User: The target is a 3-keto-disaccharide hydrolase domain-containing protein from Verrucomicrobiota.

Target sequence: MLRTALRRSQKRQGLRHSKTLSRLLLALGLATISTQAAEPLYQNDFEKTEIGEVPDDFLVLDGGFEVKAEGGKKFLELPGAPLDSFGFMFGPSARHGNEISARMFGTKKGRRYPVFGLALNGVNGFRLQVAPAKRSIELLKGKDIVTKTTFRWGGGSWLRLSLDVQQTGDAEWTISGRVWEDGKKAPSKPTLTHKETKEPRNGKPSIWGSPYSGTPIRYDDIVVKKLAK

Starting nanobody, numbered sequentially along the chain: QVQLVESGGGLVQAGGSLRLSCAASGIIIRFYIMAWYRQDPGKQRALVARIISGEPIEYDDSVKGRFTISRDNAKNTVHLQMNSLKPEDTAVYYCNAEKAFSDKEYWGQGTQVTVSS

Structure prediction before any mutation:
């Protein structure tokens, strides 16, 4: 029996029998805790974008990105061809103090793997990427790998990536990257760190992919947030 | 085949203006970081101005306020408006196209700018 006069009229995300209690608990939690998580500066789970399209707020630099769906969940896909580097920008520009995170899914085909990642500080800024054919995770400044570590991943699963840039001293900025399996806890220590002595450039966050033949890349759950100091 | 063809260089009196143009073929400039570099005799090329969609335009401090980079995506052309020219601006100016996070990079052959005192 459908009883709720407001059962789905207020949006799907907020209209269940337990939604009033959930909203009251969130409201009470928010009202009583001054250290509560801040609203993200940007988020996109692709659920509001039509299949076959890209979000209106993306600046696509290159690539045939489009939203697809599988099992009732939408995500952004980059096709497995042509062989090039592709990416898009979104969200607010910043120099530091922010974190970008996302889920990324890559497949392999034989010995072929895609390369995929996310970035801060514009196109010549900092990029964290997974390079499975090289068995590595790499942190780049512009085109240059500034640090890397060994990473073994067989493809066909979702990874979580995060990258942040924080001022850690008067003339010190620390760039921290993390890569872990989706569904597990984020690592407490960064997977990679790099330090700069000059303030990073102002620029937008971005997401990138370099597919190989037959290795499409999927992206989901993009978040940009301001980190507490 | 990618080509970047610069034009608009020449001789100008100090305080004058020139407008450089870079016509691109074989690439779509909207997808590239477009830039002007200049090279003084005996030195390496130095960035003058850089433009890419969705990012703040970047200028070398010595030209800020005097030079303006712009692009016309419909004509696939990048421009450098150079005002209040100084003898120190005398150099060969090069158009550059670079794809972000890629090894793809292209250069024009350059155009001479000479500013007389």
């Amino acid at each position: 029996m459908l009883r709720t006069a407001l059962r789905r009229s207020q949006k799907r995300q907020g209209l269940r029998h337990s939604k009033t209690l959930s909203r009251l608990l969130l409201a009470l939690g928010l009202a009583t805790i001054s250290t509560q998580a801040a609203e993200p500066l940007y988020q996109n789970d692709f659920e509001k974008t039509e299949i076959g399209e890209v979000p209106d707020d993306f600046l696509v630099l290159d690539g045939g990105f489009e939203v697809k769906a599988e099992g009732g969940k939408k995500f952004l896909e980059l096709p497995g061809a042509p062989l090039d580097s592709f990416g898009f920008m979104f969200g607010p520009s910043a120099r530091h103090g922010n974190e970008i995170s996302a889920r990324m899914f890559g497949t392999k085909k034989g010995r072929r793997y895609p390369v995929f990642g996310l970035a801060l500080n514009g196109v010549n800024g900092f990029r964290l990427q997974v390079a499975p054919a090289k068995r590595s995770i790499e942190l780049l400044k512009g085109k240059d790998i500034v640090t890397k570590t060994t990473f073994r991943w067989g493809g066909g699963s979702w990874l979580r990536l995060s990258l942040d840039v924080q001022q850690t001293g008067d003339a010190e900025w620390t760039i921290s990257g993390r890569v872990w399996e989706d569904g597990k806890k984020a690592p407490s220590k960064p997977t990679l760190t790099h330090k700069e002595t000059k303030e990073p450039r102002n620029g937008k966050p971005s997401i990138w992919g370099s597919p190989y033949s037959g290795t499409p890349i999927r992206y989901d759950d993009i978040v940009v947030k301001k980190l507490a100091k | 085949q990618v080509q970047l063809v610069e034009s608009g260089g020449g001789l100008v009196q100090a305080g004058g203006s020139l407008r450089l143009s870079c016509a691109a073929s074989g690439i779509i400039i909207r997808f590239y970081i477009m830039a002007w570099y200049r090279q003084d005799p005996g030195k390496q090329r130095a960035l003058v101005a850089r433009i890419i969609s969705g990012e703040p335009i970047e200028y070398d401090d010595s030209v800020k306020g005097r030079f303006t980079i712009s692009r016309d995506n419909a004509k696939n052309t990048v421009h450098l408006q150079m005002n209040s020219l100084k003898p120190e601006d005398t150099a060969v100016y090069y158009c550059n196209a670079e794809k972000a996070f890629s090894d793809k990079e292209y250069w024009g052959q350059g155009t001479q700018v000479t500013v007389s005192s």

Reply: All structures and outcomes here are computed predictions, with no binding measurements behind them.

User: What do Ser53Thr in the binder's CDR2 and Phe101Ile in CDR3 do?

Reply: Together they are predicted to be harmless, with no real gain, so the starting design remains the template. Thr53 keeps the target's Leu59 and adds Leu61. Ile101 retains the backbone hydrogen bond to target Ser85 and the packing on Trp208, but trades Val123 for Ser85 and Arg127. The gains and losses may simply cancel.

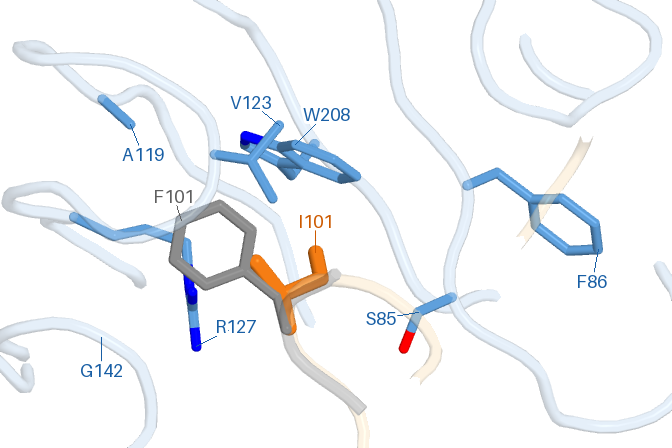
Phe101Ile near target Ser85, Val123, Arg127 and Trp208, with the old side chain gray, the new one orange and target residues blue. Throughout, dashed lines are the polar contacts of just the one model drawn; the text counts only contacts that most of the models share.

User: What about Phe31Pro in CDR1 with Ile52Leu in CDR2?

Reply: This variant is expected to be a stronger binder and becomes the template. Pro31 touches the target's Leu61 and Asp62, as phenylalanine did. Ile52 only grazed target Val123, whereas Leu52 rests against both Val123 and Leu61. The binder's Arg30 also gains packing and a hydrogen bond to Leu61's backbone. Better coverage of these nonpolar residues is a plausible cause, though neither mutation is isolated.

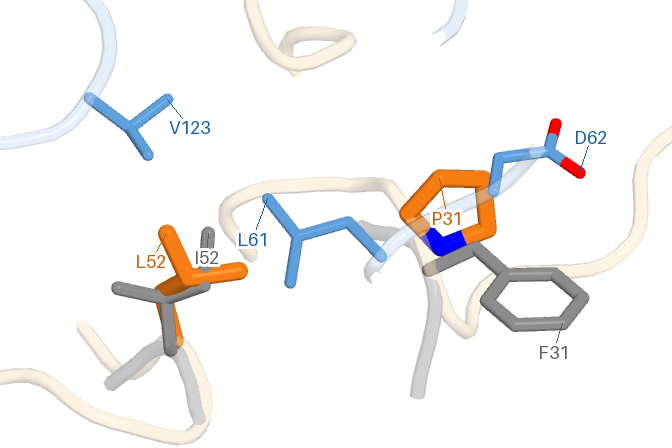
Phe31Pro and Ile52Leu beside target Leu61, Asp62 and Val123.

User: How do Ser102Tyr and Glu105Arg, both in CDR3, fare?

Reply: They are predicted to be harmful, and the template stays. Tyr102 lies against the target's Asp84 and Ser85, making more contact than serine did. But position 105 turns positive close to target Lys143, which probably causes repulsion. The binder's Phe101 also leaves target Gly87 and Ser206 for Ala119 and Arg127.

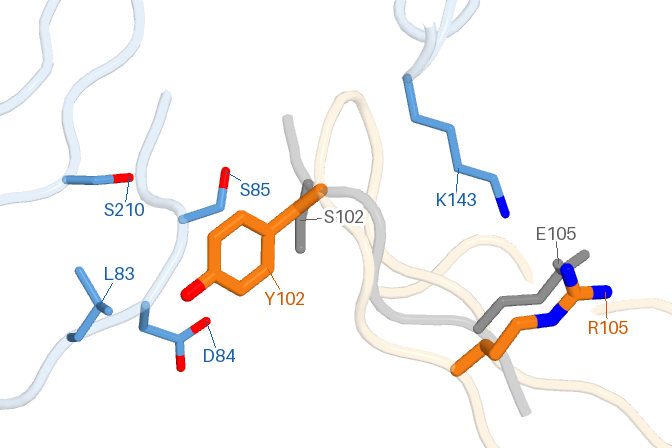
Ser102Tyr and Glu105Arg with target Asp84, Ser85 and Lys143.

User: And Ile33Tyr in CDR1 with Ser53Trp?

Reply: The pair is predicted to be neutral and is not carried forward. Both original residues hardly reached the target. Tyr33 now meets its Asn124 and Trp53 its Leu61, while the binder's Arg30 stops packing there. Extra bulk seems to fit without adding much.

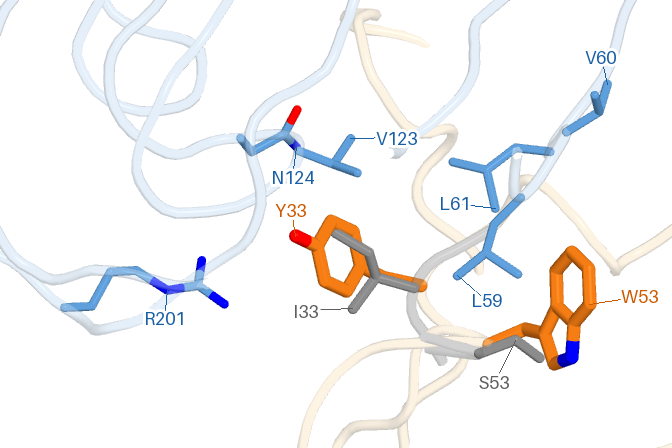
Ile33Tyr and Ser53Trp near target Leu59, Leu61, Val123 and Asn124.

User: What happens with Glu55Arg in CDR2 and Lys99Tyr in CDR3?

Reply: A much weaker binder is expected, so both are dropped. In the template, Glu55 touches the target's Met89 and Gly122 and hydrogen-bonds to Val123's backbone, while Lys99 forms salt bridges with target Asp62 and Asp84. The variant cannot be placed reliably, so its contacts are unknown. Still, tyrosine cannot form those bridges, and arginine cannot accept a hydrogen bond as glutamate does.

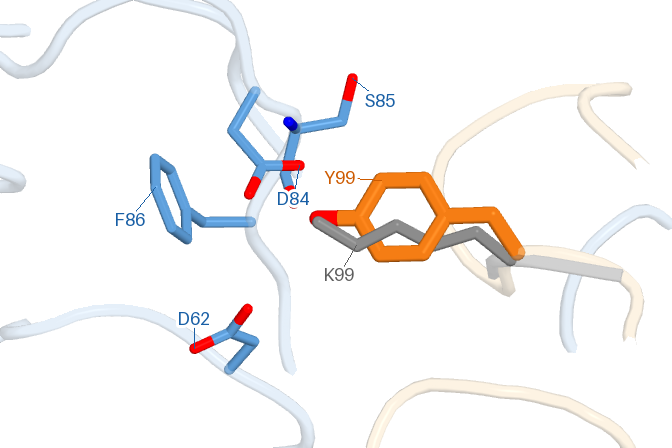
Lys99Tyr, overlaid on the template's pose, with target Asp62, Asp84, Ser85 and Phe86.

User: What does a round with Pro31Asn and, in CDR3, Ala100Tyr give?

Reply: It is predicted to be very harmful, leaving the template unchanged. Ala100 made little contact, whereas Tyr100 presses on the target's Leu61, Phe86 and Val123 and hydrogen-bonds to Asp62's backbone. However, Asn31 keeps Asp62 but loses Leu61, and the binder's Arg30 loses its hydrogen bonds to the backbone of target Val60 and Leu61. Either tyrosine's bulk or the loss of proline's rigidity could unsettle CDR1.

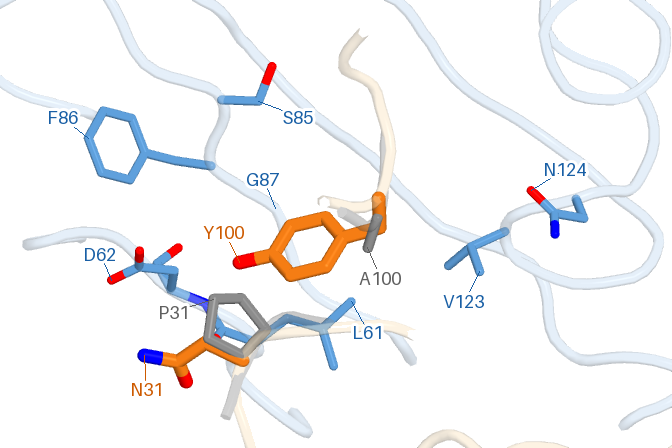
Ala100Tyr and Pro31Asn with target Leu61, Asp62, Phe86 and Val123.

User: How about Ser53Ala with Phe101Trp?

Reply: These are predicted to be helpful, and both enter the template. Position 53 stays at the fringe of the interface. Trp101 keeps phenylalanine's contacts with the target's Phe86, Gly87, Val123, Ser206 and Trp208 and extends to Leu61 and Phe88. It also hydrogen-bonds to Ser206 and makes backbone hydrogen bonds with Ser85 and Asn124. A larger ring with a hydrogen-bond donor appears to suit this mostly nonpolar pocket, although a contribution from Ala53 cannot be excluded.

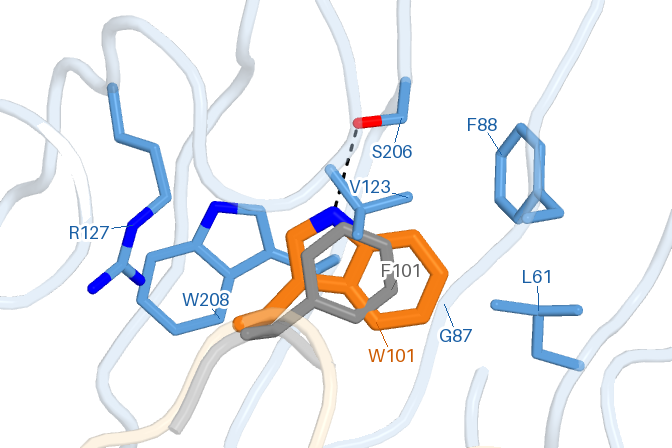
Phe101Trp among target Leu61, Gly87, Phe88, Val123, Ser206 and Trp208.

User: What comes of Ile29Val in CDR1 and Ala100Pro?

Reply: The result is expected to be a stronger binder and takes over as the template. Neither residue at 29 contacts the target consistently. Pro100 adds the target's Leu61 to alanine's contact with Val123, and the binder's Lys99 now packs against target Asp62, though Pro31 loses Leu61. Proline may fill a small space and stiffen the loop beside Trp101, but an indirect effect of Val29 is also possible.

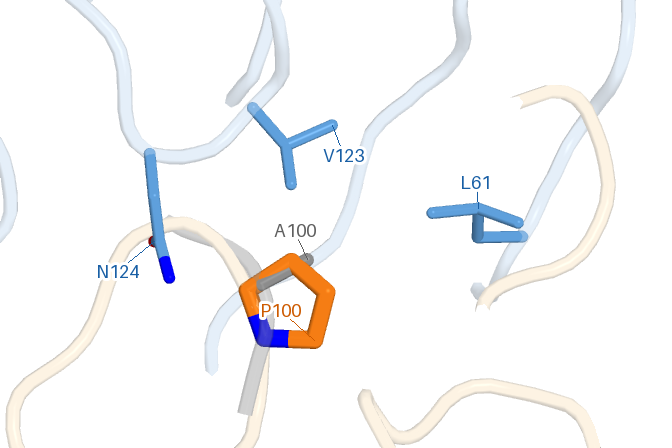
Ala100Pro with target Leu61, Val123 and Asn124.

User: And Leu52Phe with Pro100Met?

Reply: That combination is predicted to be strongly harmful and is set aside. Phe52 keeps the target's Leu61 and Val123 and adds Met89, but Met100 leaves Leu61 and Val123 for Gly122. The binder's Trp101 also loses Val123, and its Glu98 loses a hydrogen bond to target Asn124. The larger side chains may crowd CDR3 out of place.

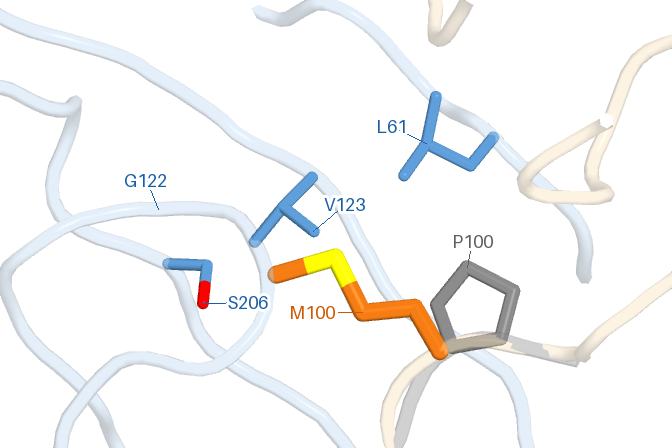
Pro100Met near target Leu61, Gly122, Val123 and Ser206.

User: What about Gly54Tyr in CDR2 with Trp101Leu?

Reply: This is expected to be a far weaker binder, so the template stands. Tyr54 reaches the target's Leu59 and Leu61, which glycine did not pack against. Leu101, though, touches only Arg127 and Trp208, giving up most of tryptophan's pocket and its hydrogen bonds. The emptied pocket is a likely cause, although replacing glycine could also strain CDR2.

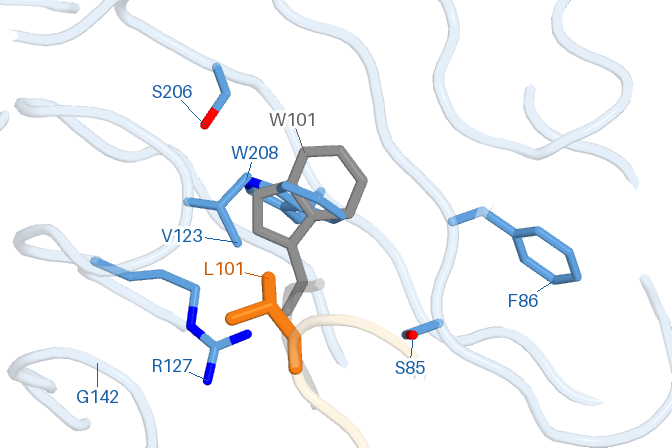
Trp101Leu with target Phe86, Val123, Arg127, Ser206 and Trp208.

User: How do Pro100Arg and Glu105Ala turn out?

Reply: They are predicted to be very harmful, and neither is kept. Arg100 stays on the target's Val123 and gains hydrogen bonds with Ser85 and Asn124, but loses Leu61, as do the binder's Leu52 and Trp101. Ala105 gives up glutamate's salt bridge to target Lys143. The new polar contacts apparently cannot repay these losses.

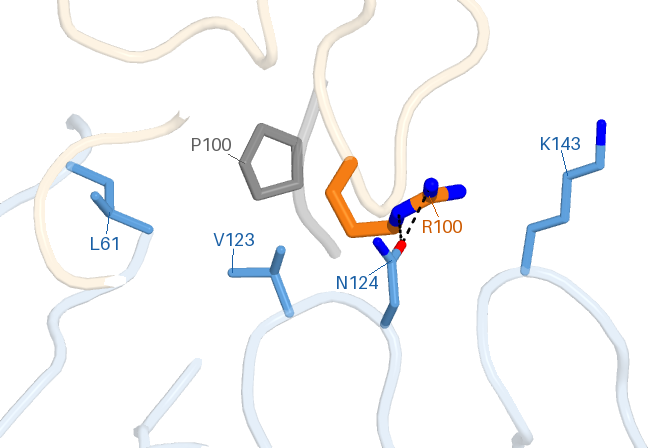
Pro100Arg near target Leu61, Val123, Asn124 and Lys143.

User: What is the effect of Pro31Ile with Pro100Tyr?

Reply: A much weaker binder is expected, and the template keeps both prolines. Ile31 moves from the target's Asp62 to Leu61, while Tyr100 touches Leu61 and Val123 just as proline did. Those contacts alone explain little. Nearby, however, the binder's Leu52, Glu98 and Trp101 lose target Leu61, Asn124 and Phe88 respectively, suggesting that the loops shift.

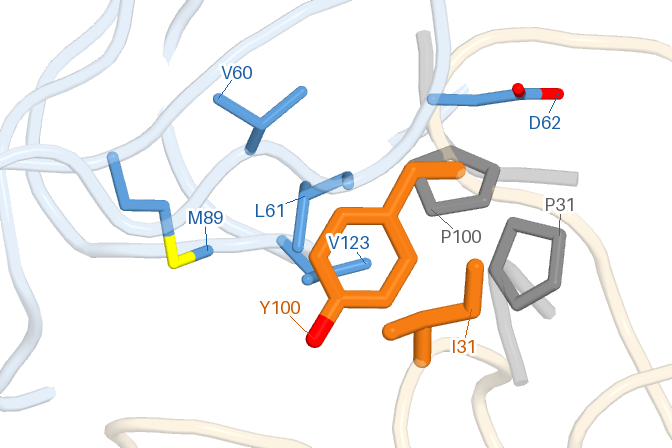
Pro100Tyr and Pro31Ile with target Val60, Leu61, Asp62 and Val123.

User: And Lys99Arg with Ser102Met?

Reply: They are predicted to be harmless but bring no clear benefit, so the template is unchanged. Arg99 preserves lysine's salt bridges to the target's Asp62 and Asp84 and adds another hydrogen bond to Ser85. Met102 lies against Asp84 and Ser85, where serine made little contact. Keeping the positive charge at 99 may be what matters.

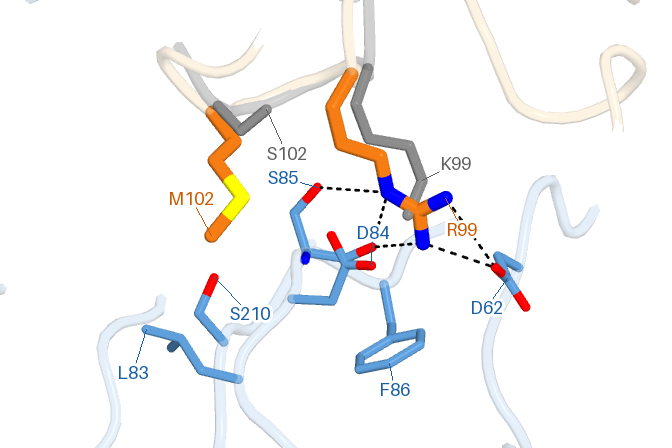
Lys99Arg and Ser102Met beside target Asp62, Asp84 and Ser85.

User: What do Arg30Met in CDR1 and Trp101Arg do?

Reply: The pair is predicted to be severely harmful and is not adopted. Met30 touches the target's Leu59 but lacks arginine's hydrogen bonds to the Val60 and Leu61 backbone. Arg101 keeps Trp208 and the backbone hydrogen bond to Ser85, yet leaves most of the pocket and brings positive charge close to target Arg127. Either mutation could be costly.

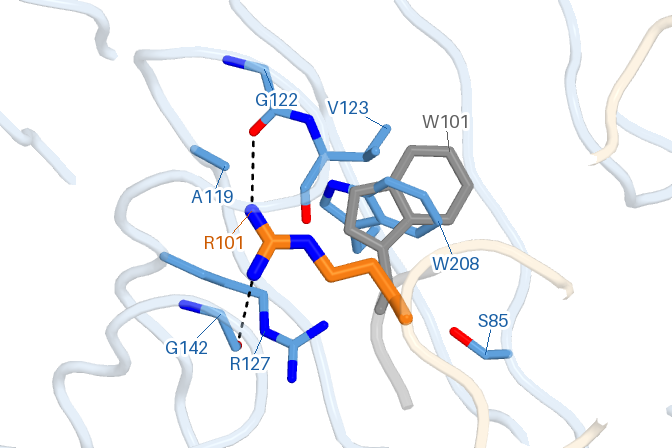
Trp101Arg with target Ser85, Val123, Arg127 and Trp208.

User: Which design is best overall?

Reply: It is the template from round eight, carrying Ile29Val, Phe31Pro, Ile52Leu, Ser53Ala, Ala100Pro and Phe101Trp. It is expected to be a much stronger binder than the start, and its interface is modelled with confidence.

Final sequence: QVQLVESGGGLVQAGGSLRLSCAASGIIVRPYIMAWYRQDPGKQRALVARILAGEPIEYDDSVKGRFTISRDNAKNTVHLQMNSLKPEDTAVYYCNAEKPWSDKEYWGQGTQVTVSS

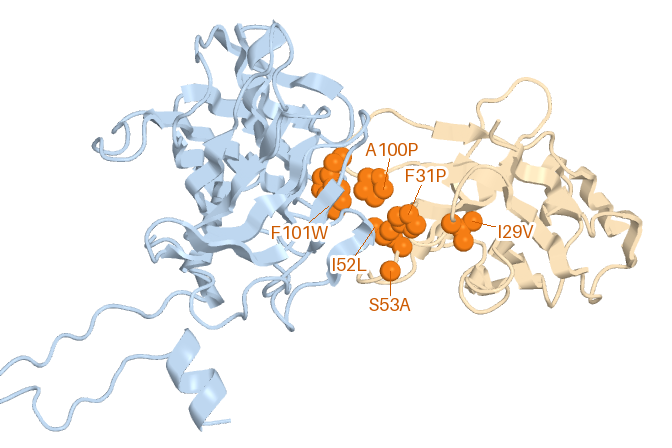
The whole final complex, with the target pale blue, the binder pale orange and side chains that differ from the start as orange spheres.

User: What does this target want from a binder?

Reply: Mutations came in pairs, so single-position preferences are inferences. The predictions favor tryptophan at binder position 101, filling the pocket lined by the target's Phe86, Gly87, Phe88, Ser206 and Trp208. They also favor compact nonpolar residues over target Leu61 and Val123, namely Leu52 and Pro100, with Pro31 alongside on target Asp62.

Polar contacts surround that core. The binder's Arg30 and Glu55 hydrogen-bond to the target backbone. Lysine or arginine at 99, together with Lys104, complements the target's acidic Asp62 and Asp84 patch, while the binder's Glu98 and Glu105 meet target Asn124 and Lys143. Position 53 tolerates varied side chains without an obvious gain.

The predictions argue against long or bulky residues at 100, replacing Trp101 with leucine or arginine, removing the positive charge at 99, and placing positive charge near target Arg127 or Lys143. Above all, they disfavor new contacts that come at the expense of the existing core.